A single tryptophan sits in a strand of our target, an aminotransferase class I/classII domain-containing protein from rosids. Around it lie neighbouring strands, hydrophobic loops and helices, and against this surface we place an 81-residue minibinder. Every structure and every outcome here comes from a computer prediction, with nothing measured in an assay.

The target reads: MFIMVKLNLAMLEDINDDMDFCLKLAKEESVITLPGIAVGLKNWLRVTFAIESCFLQEVLGRVKAFCQRHAKKQ

Our starting binder reads: QNIPGLEFEARYPLGDSSPAARARIRRNIRRTARRLRRELPGPRLLVPGPPPPPDEELSADEAVDALEDQYLADVDAYFNQ

In silico complex, binder last:
Amino acid sequence: MFIMVKLNLAMLEDINDDMDFCLKLAKEESVITLPGIAVGLKNWLRVTFAIESCFLQEVLGRVKAFCQRHAKKQ
Amino acid sequence: QNIPGLEFEARYPLGDSSPAARARIRRNIRRTARRLRRELPGPRLLVPGPPPPPDEELSADEAVDALEDQYLADVDAYFNQ
Repeated sequence: MFIMVKLNLAMLEDINDDMDFCLKLAKEESVITLPGIAVGLKNWLRVTFAIESCFLQEVLGRVKAFCQRHAKKQ
Repeated sequence: QNIPGLEFEARYPLGDSSPAARARIRRNIRRTARRLRRELPGPRLLVPGPPPPPDEELSADEAVDALEDQYLADVDAYFNQ
């Protein structure tokens, strides 16, 4: 099962586009994702879930922590 | 979910289903994978997807290969429906 995620970069600090999001996420959280521009969807992200996978719960937690760290404080 | 900067979408919005679009998308996936291989840090990467055997840390090359394969299969499945 696949979920596409739209990035609202206006709410994130120091993230310039979907590719930059993916690179920094991998560098900070060791989770690799493919930016949506690879499939023609600029500022989207593809995230795949196995519905019962505890592994993906850890991945989502890392993505959440990353986004919270980069959230604009204003 | 309540994650800042992310808006979840239940659909896979690839759009145009022509053979030319399929070929372009596959080419772009390969190009993006090459860029990721160049720019990603060393080992200890997790690839989201179908559950692997126990949580394995992958090198950047292995992780990008797995992602590339997943996305190419997804595109092919989308266009074969």

The binder's strand pairs with the target's strand around Met4 and Lys6, beside that tryptophan, target Trp44. The binder's helices and a connecting loop gather around the target's Ser30 to Val39 stretch. Every edit is in the binder, and each variant is built on the current lead and compared with it.

We begin with isoleucine in place of Pro4, and the variant scores about level with the start. This loop position keeps target Cys67 and Ala71 and trades Gln68 for Met11. One nonpolar side chain seems to serve as well as the other, so proline stays.

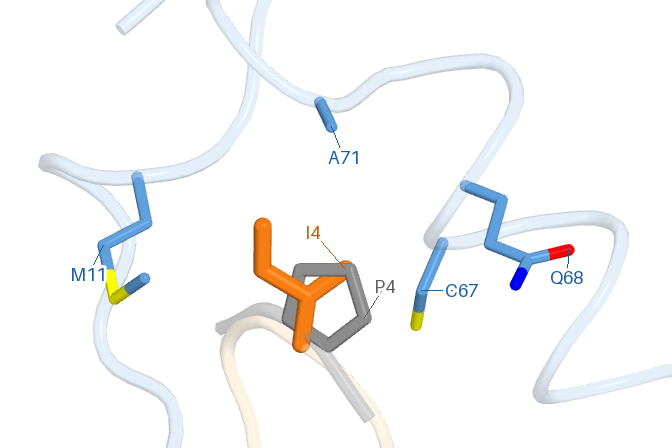
Isoleucine (orange) in place of Pro4 (gray), with target Met11, Cys67, Gln68 and Ala71 in blue. Dashes in these pictures mark polar contacts in a single prediction; the text follows the consensus of the predictions, so the two can differ.

Next come leucine in place of Asn28, asparagine in place of Thr32, aspartate in place of Pro48 and phenylalanine in place of Val64. Predicted binding is far weaker, with no reliable pose. Pro48 had rested against target Val31 and Val59, where a charge could be costly, but any of these edits might be responsible.

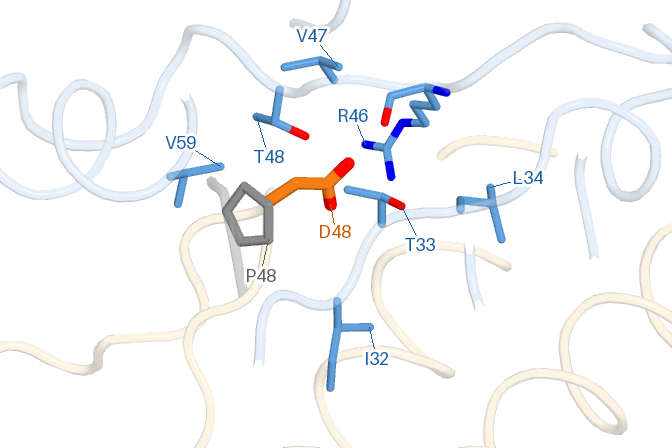
Aspartate in place of Pro48, with target Ile32, Thr48 and Val59 among the residues drawn.

With arginine in place of Pro41, the binder is predicted to bind more tightly. The proline lay against target Ala26 and Lys27, while the arginine holds no lasting contact. Instead, binder Leu40 takes up both partners and binder Leu45 reaches target Ala26. Removing a rigid proline may let the neighbouring leucines settle. This becomes the current lead.

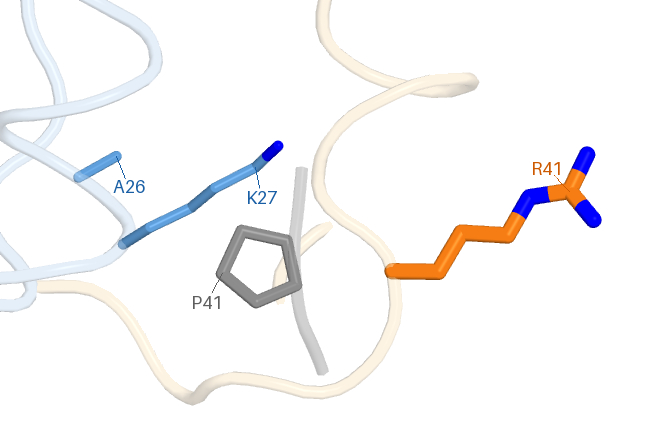
Arginine in place of Pro41, beside target Ala26 and Lys27.

Now take tyrosine in place of Glu9 and tryptophan in place of Tyr71. The pair scores above the current lead. Tyr9 preserves the strand's backbone hydrogen bond and its contact with target Trp44, and adds packing against target Met4 and Lys6. On the second helix, Trp71 gives up target Arg46, hydrogen bond included, and covers target Ile32 alongside Leu34. Either larger ring could help by burying nonpolar surface, and both carry forward.

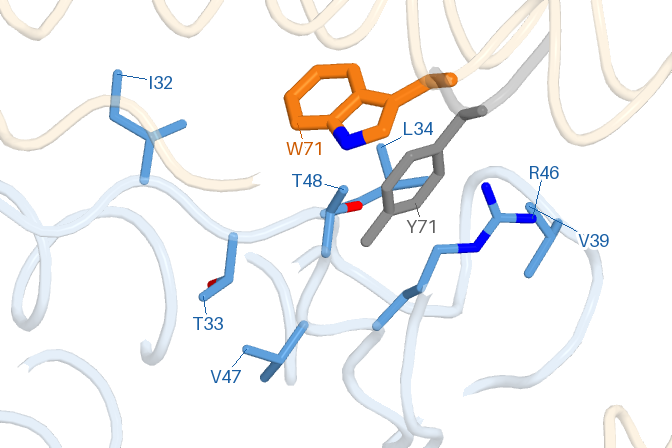
Tryptophan in place of Tyr71, near target Ile32, Leu34 and Arg46.

Serine in place of Pro50, together with leucine in place of Gln70, is predicted to bind more tightly. Loop position 50 only grazes the target either way. Leu70 meets target Thr48 as the glutamine did, perhaps suiting its methyl group better, and binder Asp74 gains a hydrogen bond to that threonine. We keep both edits, without being able to divide the credit.

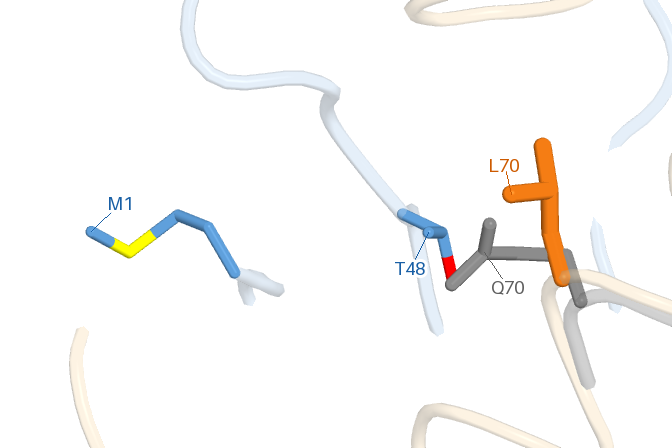
Leucine in place of Gln70, with target Met1 and Thr48.

We try methionine in place of Leu46 and lysine in place of Tyr78, and the variant scores below the current lead. Leu46 had a backbone hydrogen bond to target Ser30 and nestled against target Val31, Phe55 and Arg62; methionine holds none of this. Tyr78 was only marginally involved, so the lost loop anchor is the likelier cause.

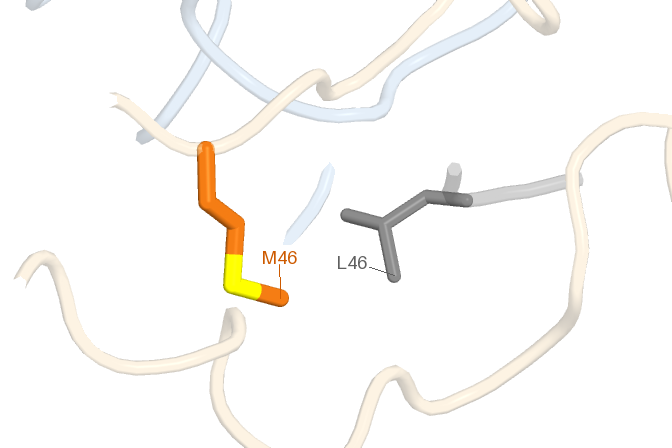
Methionine in place of Leu46, with the old binder laid onto the new pose and no target residue close enough to draw.

Isoleucine in place of Pro4 returns, now with leucine in place of Pro43. Predicted binding is essentially unchanged. Ile4 reaches target Met11 and Leu43 finds target Lys27, but Ile4 leaves target Cys67 and Gln68, and binder Asp74 lets go of target Thr48. Gains and losses may cancel, and neither edit is kept.

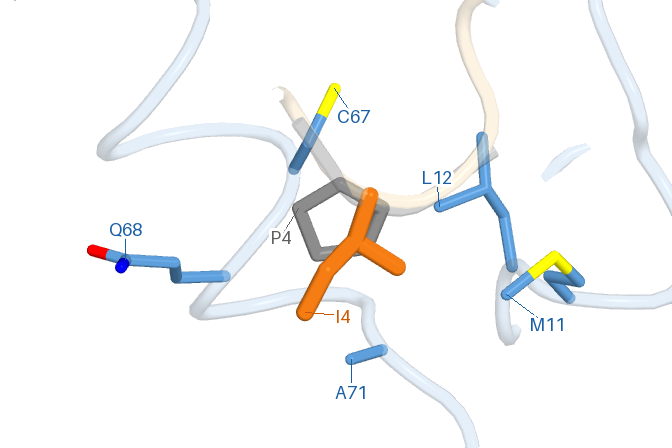
Isoleucine in place of Pro4, near target Met11, Cys67 and Ala71.

What about phenylalanine in place of Pro4 and phenylalanine in place of Tyr12? This variant is predicted to bind more weakly. Phe12 keeps the tyrosine's partners, whereas Phe4 loses target Ala71. Nearby, binder Gly5 loses its backbone hydrogen bond to target Asn8, and binder Leu6 leaves target Phe21. A bulky ring at position 4 may disturb the approach to the strand.

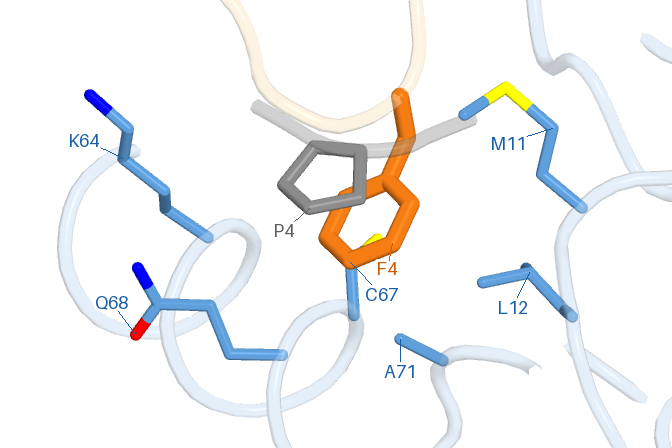
Phenylalanine in place of Pro4, near target Cys67, Gln68 and Ala71.

Leucine in place of Ile25, with valine in place of Leu45, scores below the current lead. In the first helix, Leu25 still meets target Val39. The shorter Val45 keeps target Ser30 but no longer reaches Ile32, and binder Asp74 parts from target Thr48. Either loss could matter.

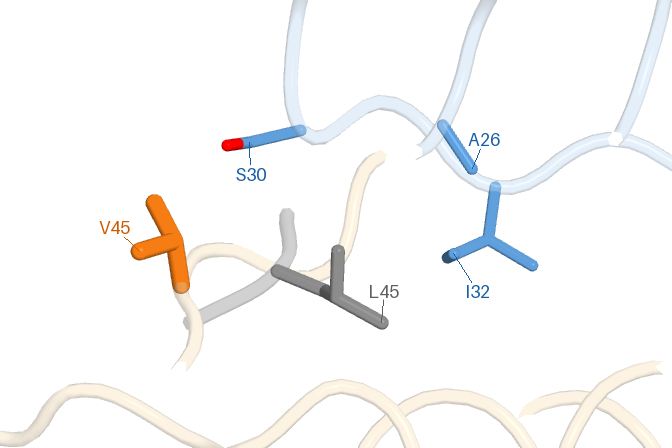
Valine in place of Leu45, with target Ala26, Ser30 and Ile32.

Then we have leucine in place of Gly49 and tyrosine in place of Trp71, and the model predicts weaker binding. Leu49 finds target Val59, and Tyr71 hydrogen-bonds to the backbone of target Arg46 and Thr48, but it abandons target Ile32 and Thr33. Tryptophan's nonpolar cover may be worth more than those bonds, or the loop may need glycine's flexibility.

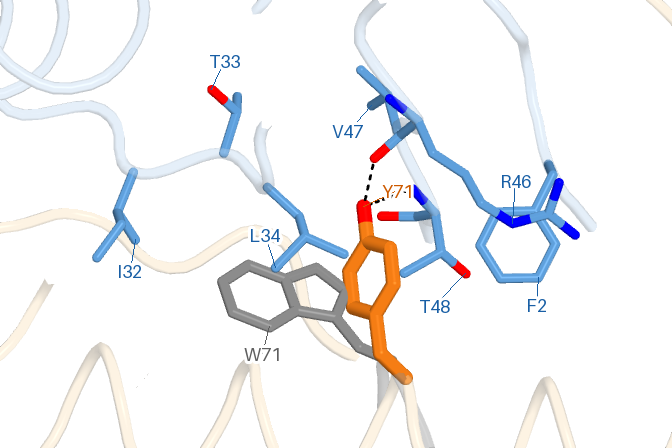
Tyrosine in place of Trp71, with target Ile32, Leu34, Arg46 and Thr48.

A variant with tyrosine in place of Gln1 and isoleucine in place of Pro52 scores below the current lead. Tyr1 merely brushes target Lys64, and Ile52 loses the proline's faint touch on target Phe55. Elsewhere, binder Leu40 slips off target Ile32. Such peripheral contacts do little to explain the drop.

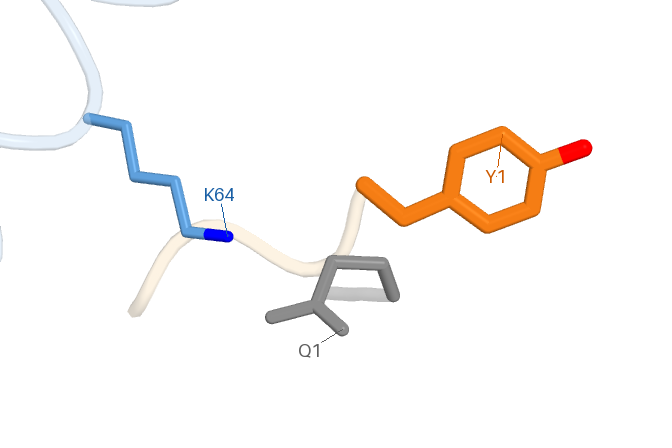
Tyrosine in place of Gln1, beside target Lys64.

Consider phenylalanine in place of Tyr9, glycine in place of Ala10, methionine in place of Leu14 and tyrosine in place of Asn28. The result falls far below the current lead, and the model cannot place the binder with confidence. Glycine could loosen the end of the pairing strand, while positions 14 and 28 had faced target Val39 and Ala38. We cannot single out a cause.

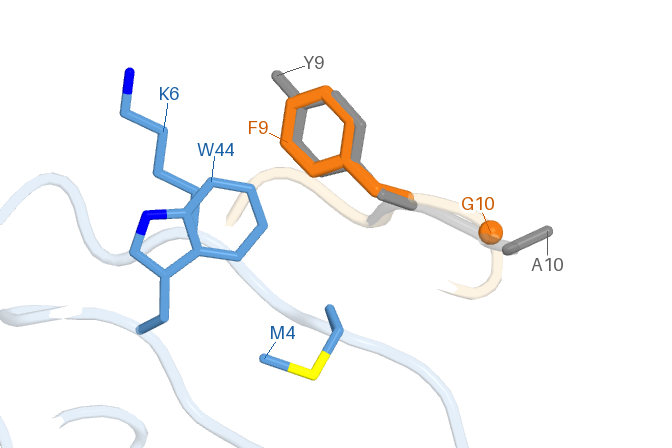
Phenylalanine in place of Tyr9 and glycine in place of Ala10, near target Met4, Lys6 and Trp44.

We now combine isoleucine in place of Pro4, glutamate in place of Arg11, leucine in place of Pro43 and proline in place of Ser50. Tighter binding is predicted. Ile4 rests on target Ala71 and Leu43 on target Lys27, while binder Ile3 gains target Val63 and binder Pro48 gains target Phe55. The edits at 4 and 43 were neutral as a pair, which points to Glu11, Pro50 or the combination. Neither of those residues holds a steady contact, so the effect may come through charge or loop shape. All four enter the current lead.

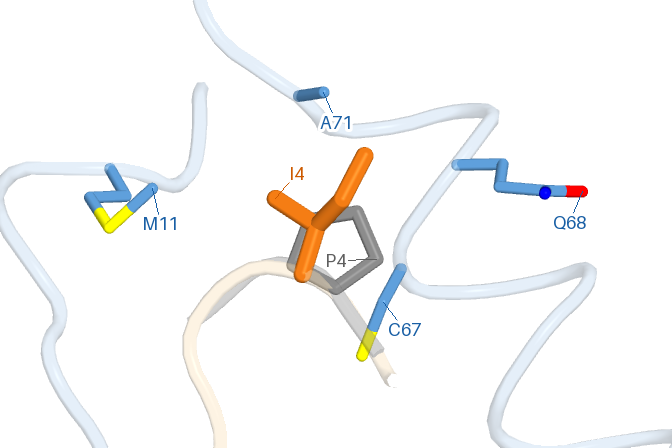
Isoleucine in place of Pro4, shown with target Met11, Cys67, Gln68 and Ala71.

Glutamate in place of Gln1 and methionine in place of Leu6 give a variant predicted to bind more weakly. Position 1 stays on the fringe. Met6 keeps the leucine's pocket of target Val5, Leu7, Phe21 and Cys67 and even adds Val63, yet binder Leu46 loses target Val31 and binder Pro48 loses target Phe55. The longer side chain may shift how the binder sits.

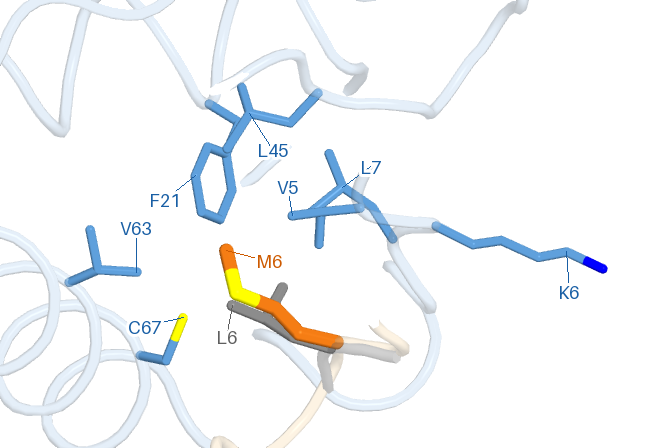
Methionine in place of Leu6, among target Val5, Leu7, Phe21, Val63 and Cys67.

With glutamine in place of Leu40 and glycine in place of Leu67, the variant scores about the same as the current lead. Both positions lose target Ile32, though Gln40 still lies against target Leu23 and Ala26. Binder Leu46 and Val47 pick up Ile32, through a backbone hydrogen bond and packing respectively, which may compensate. The leucines stay.

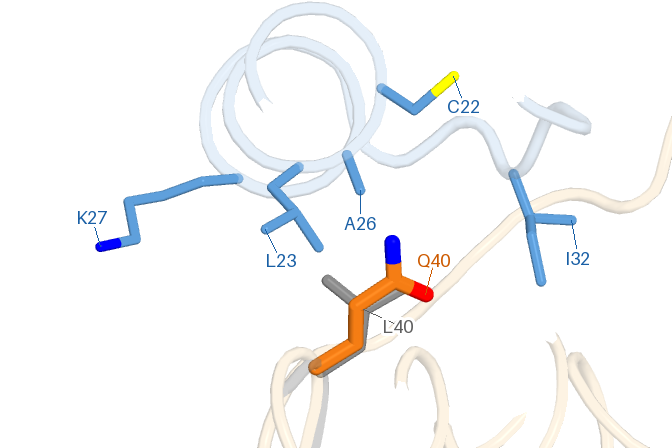
Glutamine in place of Leu40, near target Leu23, Ala26, Lys27 and Ile32.

Take aspartate in place of Leu14, tyrosine in place of Asn28, isoleucine in place of Val64 and isoleucine in place of Leu67. Predicted binding is weaker. The last three keep their predecessors' partners, but Asp14 loses target Val39, and binder Tyr12 leaves target Trp44. A charge facing a valine is a plausible culprit, though it is not tested alone.

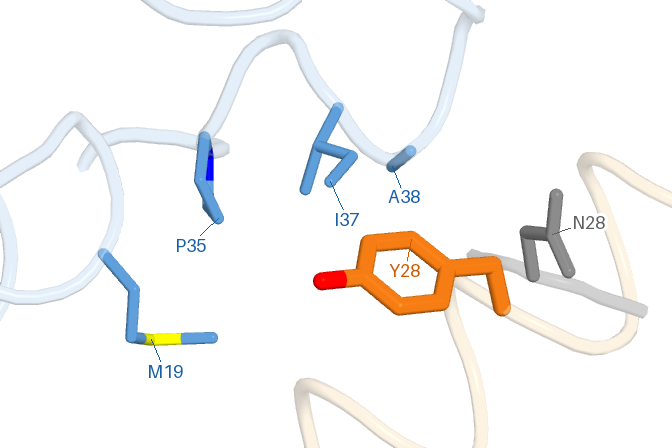
Tyrosine in place of Asn28, near target Pro35, Ile37 and Ala38.

Isoleucine in place of Asn28, with valine in place of Leu45, scores far below the current lead. Ile28 still meets target Ala38, and Val45 keeps target Ser30 and Ile32. Binder Leu46 loses target Val31 and binder Ile3 loses target Val63, but the contacts hardly account for so large a fall.

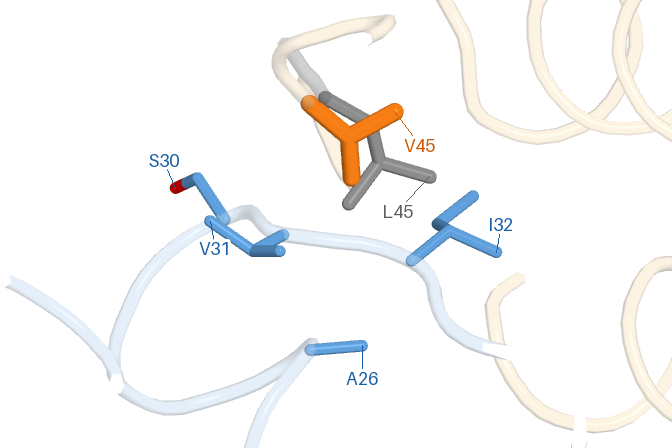
Valine in place of Leu45, with target Ala26, Ser30, Val31 and Ile32.

Our best design therefore carries Ile4, Tyr9, Glu11, Arg41, Leu43, Leu70 and Trp71. It scores far above the start, with a confidently predicted interface.

Its sequence is: QNIIGLEFYAEYPLGDSSPAARARIRRNIRRTARRLRRELRGLRLLVPGPPPPPDEELSADEAVDALEDLWLADVDAYFNQ

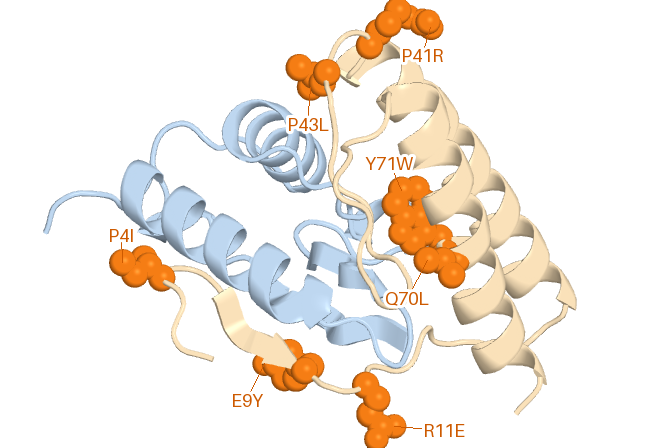
The final complex, with the target pale blue, the binder pale orange and side chains that differ from the start as orange spheres.

So what does this target want? The predictions favor backbone hydrogen bonds from binder Gly5, Glu7 and Tyr9 to target Asn8, Lys6 and Met4, with leucine at 6 in the hydrophobic pocket and aromatic rings at 9 and 12 against target Trp44. They favor nonpolar side chains at 14 and 25 for target Val39, and leucines at 45 and 46 along target Ser30 to Ile32. On the second helix, they favor tryptophan at 71 over target Ile32 and Leu34, with Leu70 and Asp74 beside target Thr48. Arginine over proline at 41 is the only gain traced to a single edit, and it appears indirect.

The predictions argue against phenylalanine at 4, methionine at 6 or 46, valine at 45, aspartate at 14 or 48, and large hydrophobic replacements for Asn28. Each of those came with other edits, so treat them as cautions.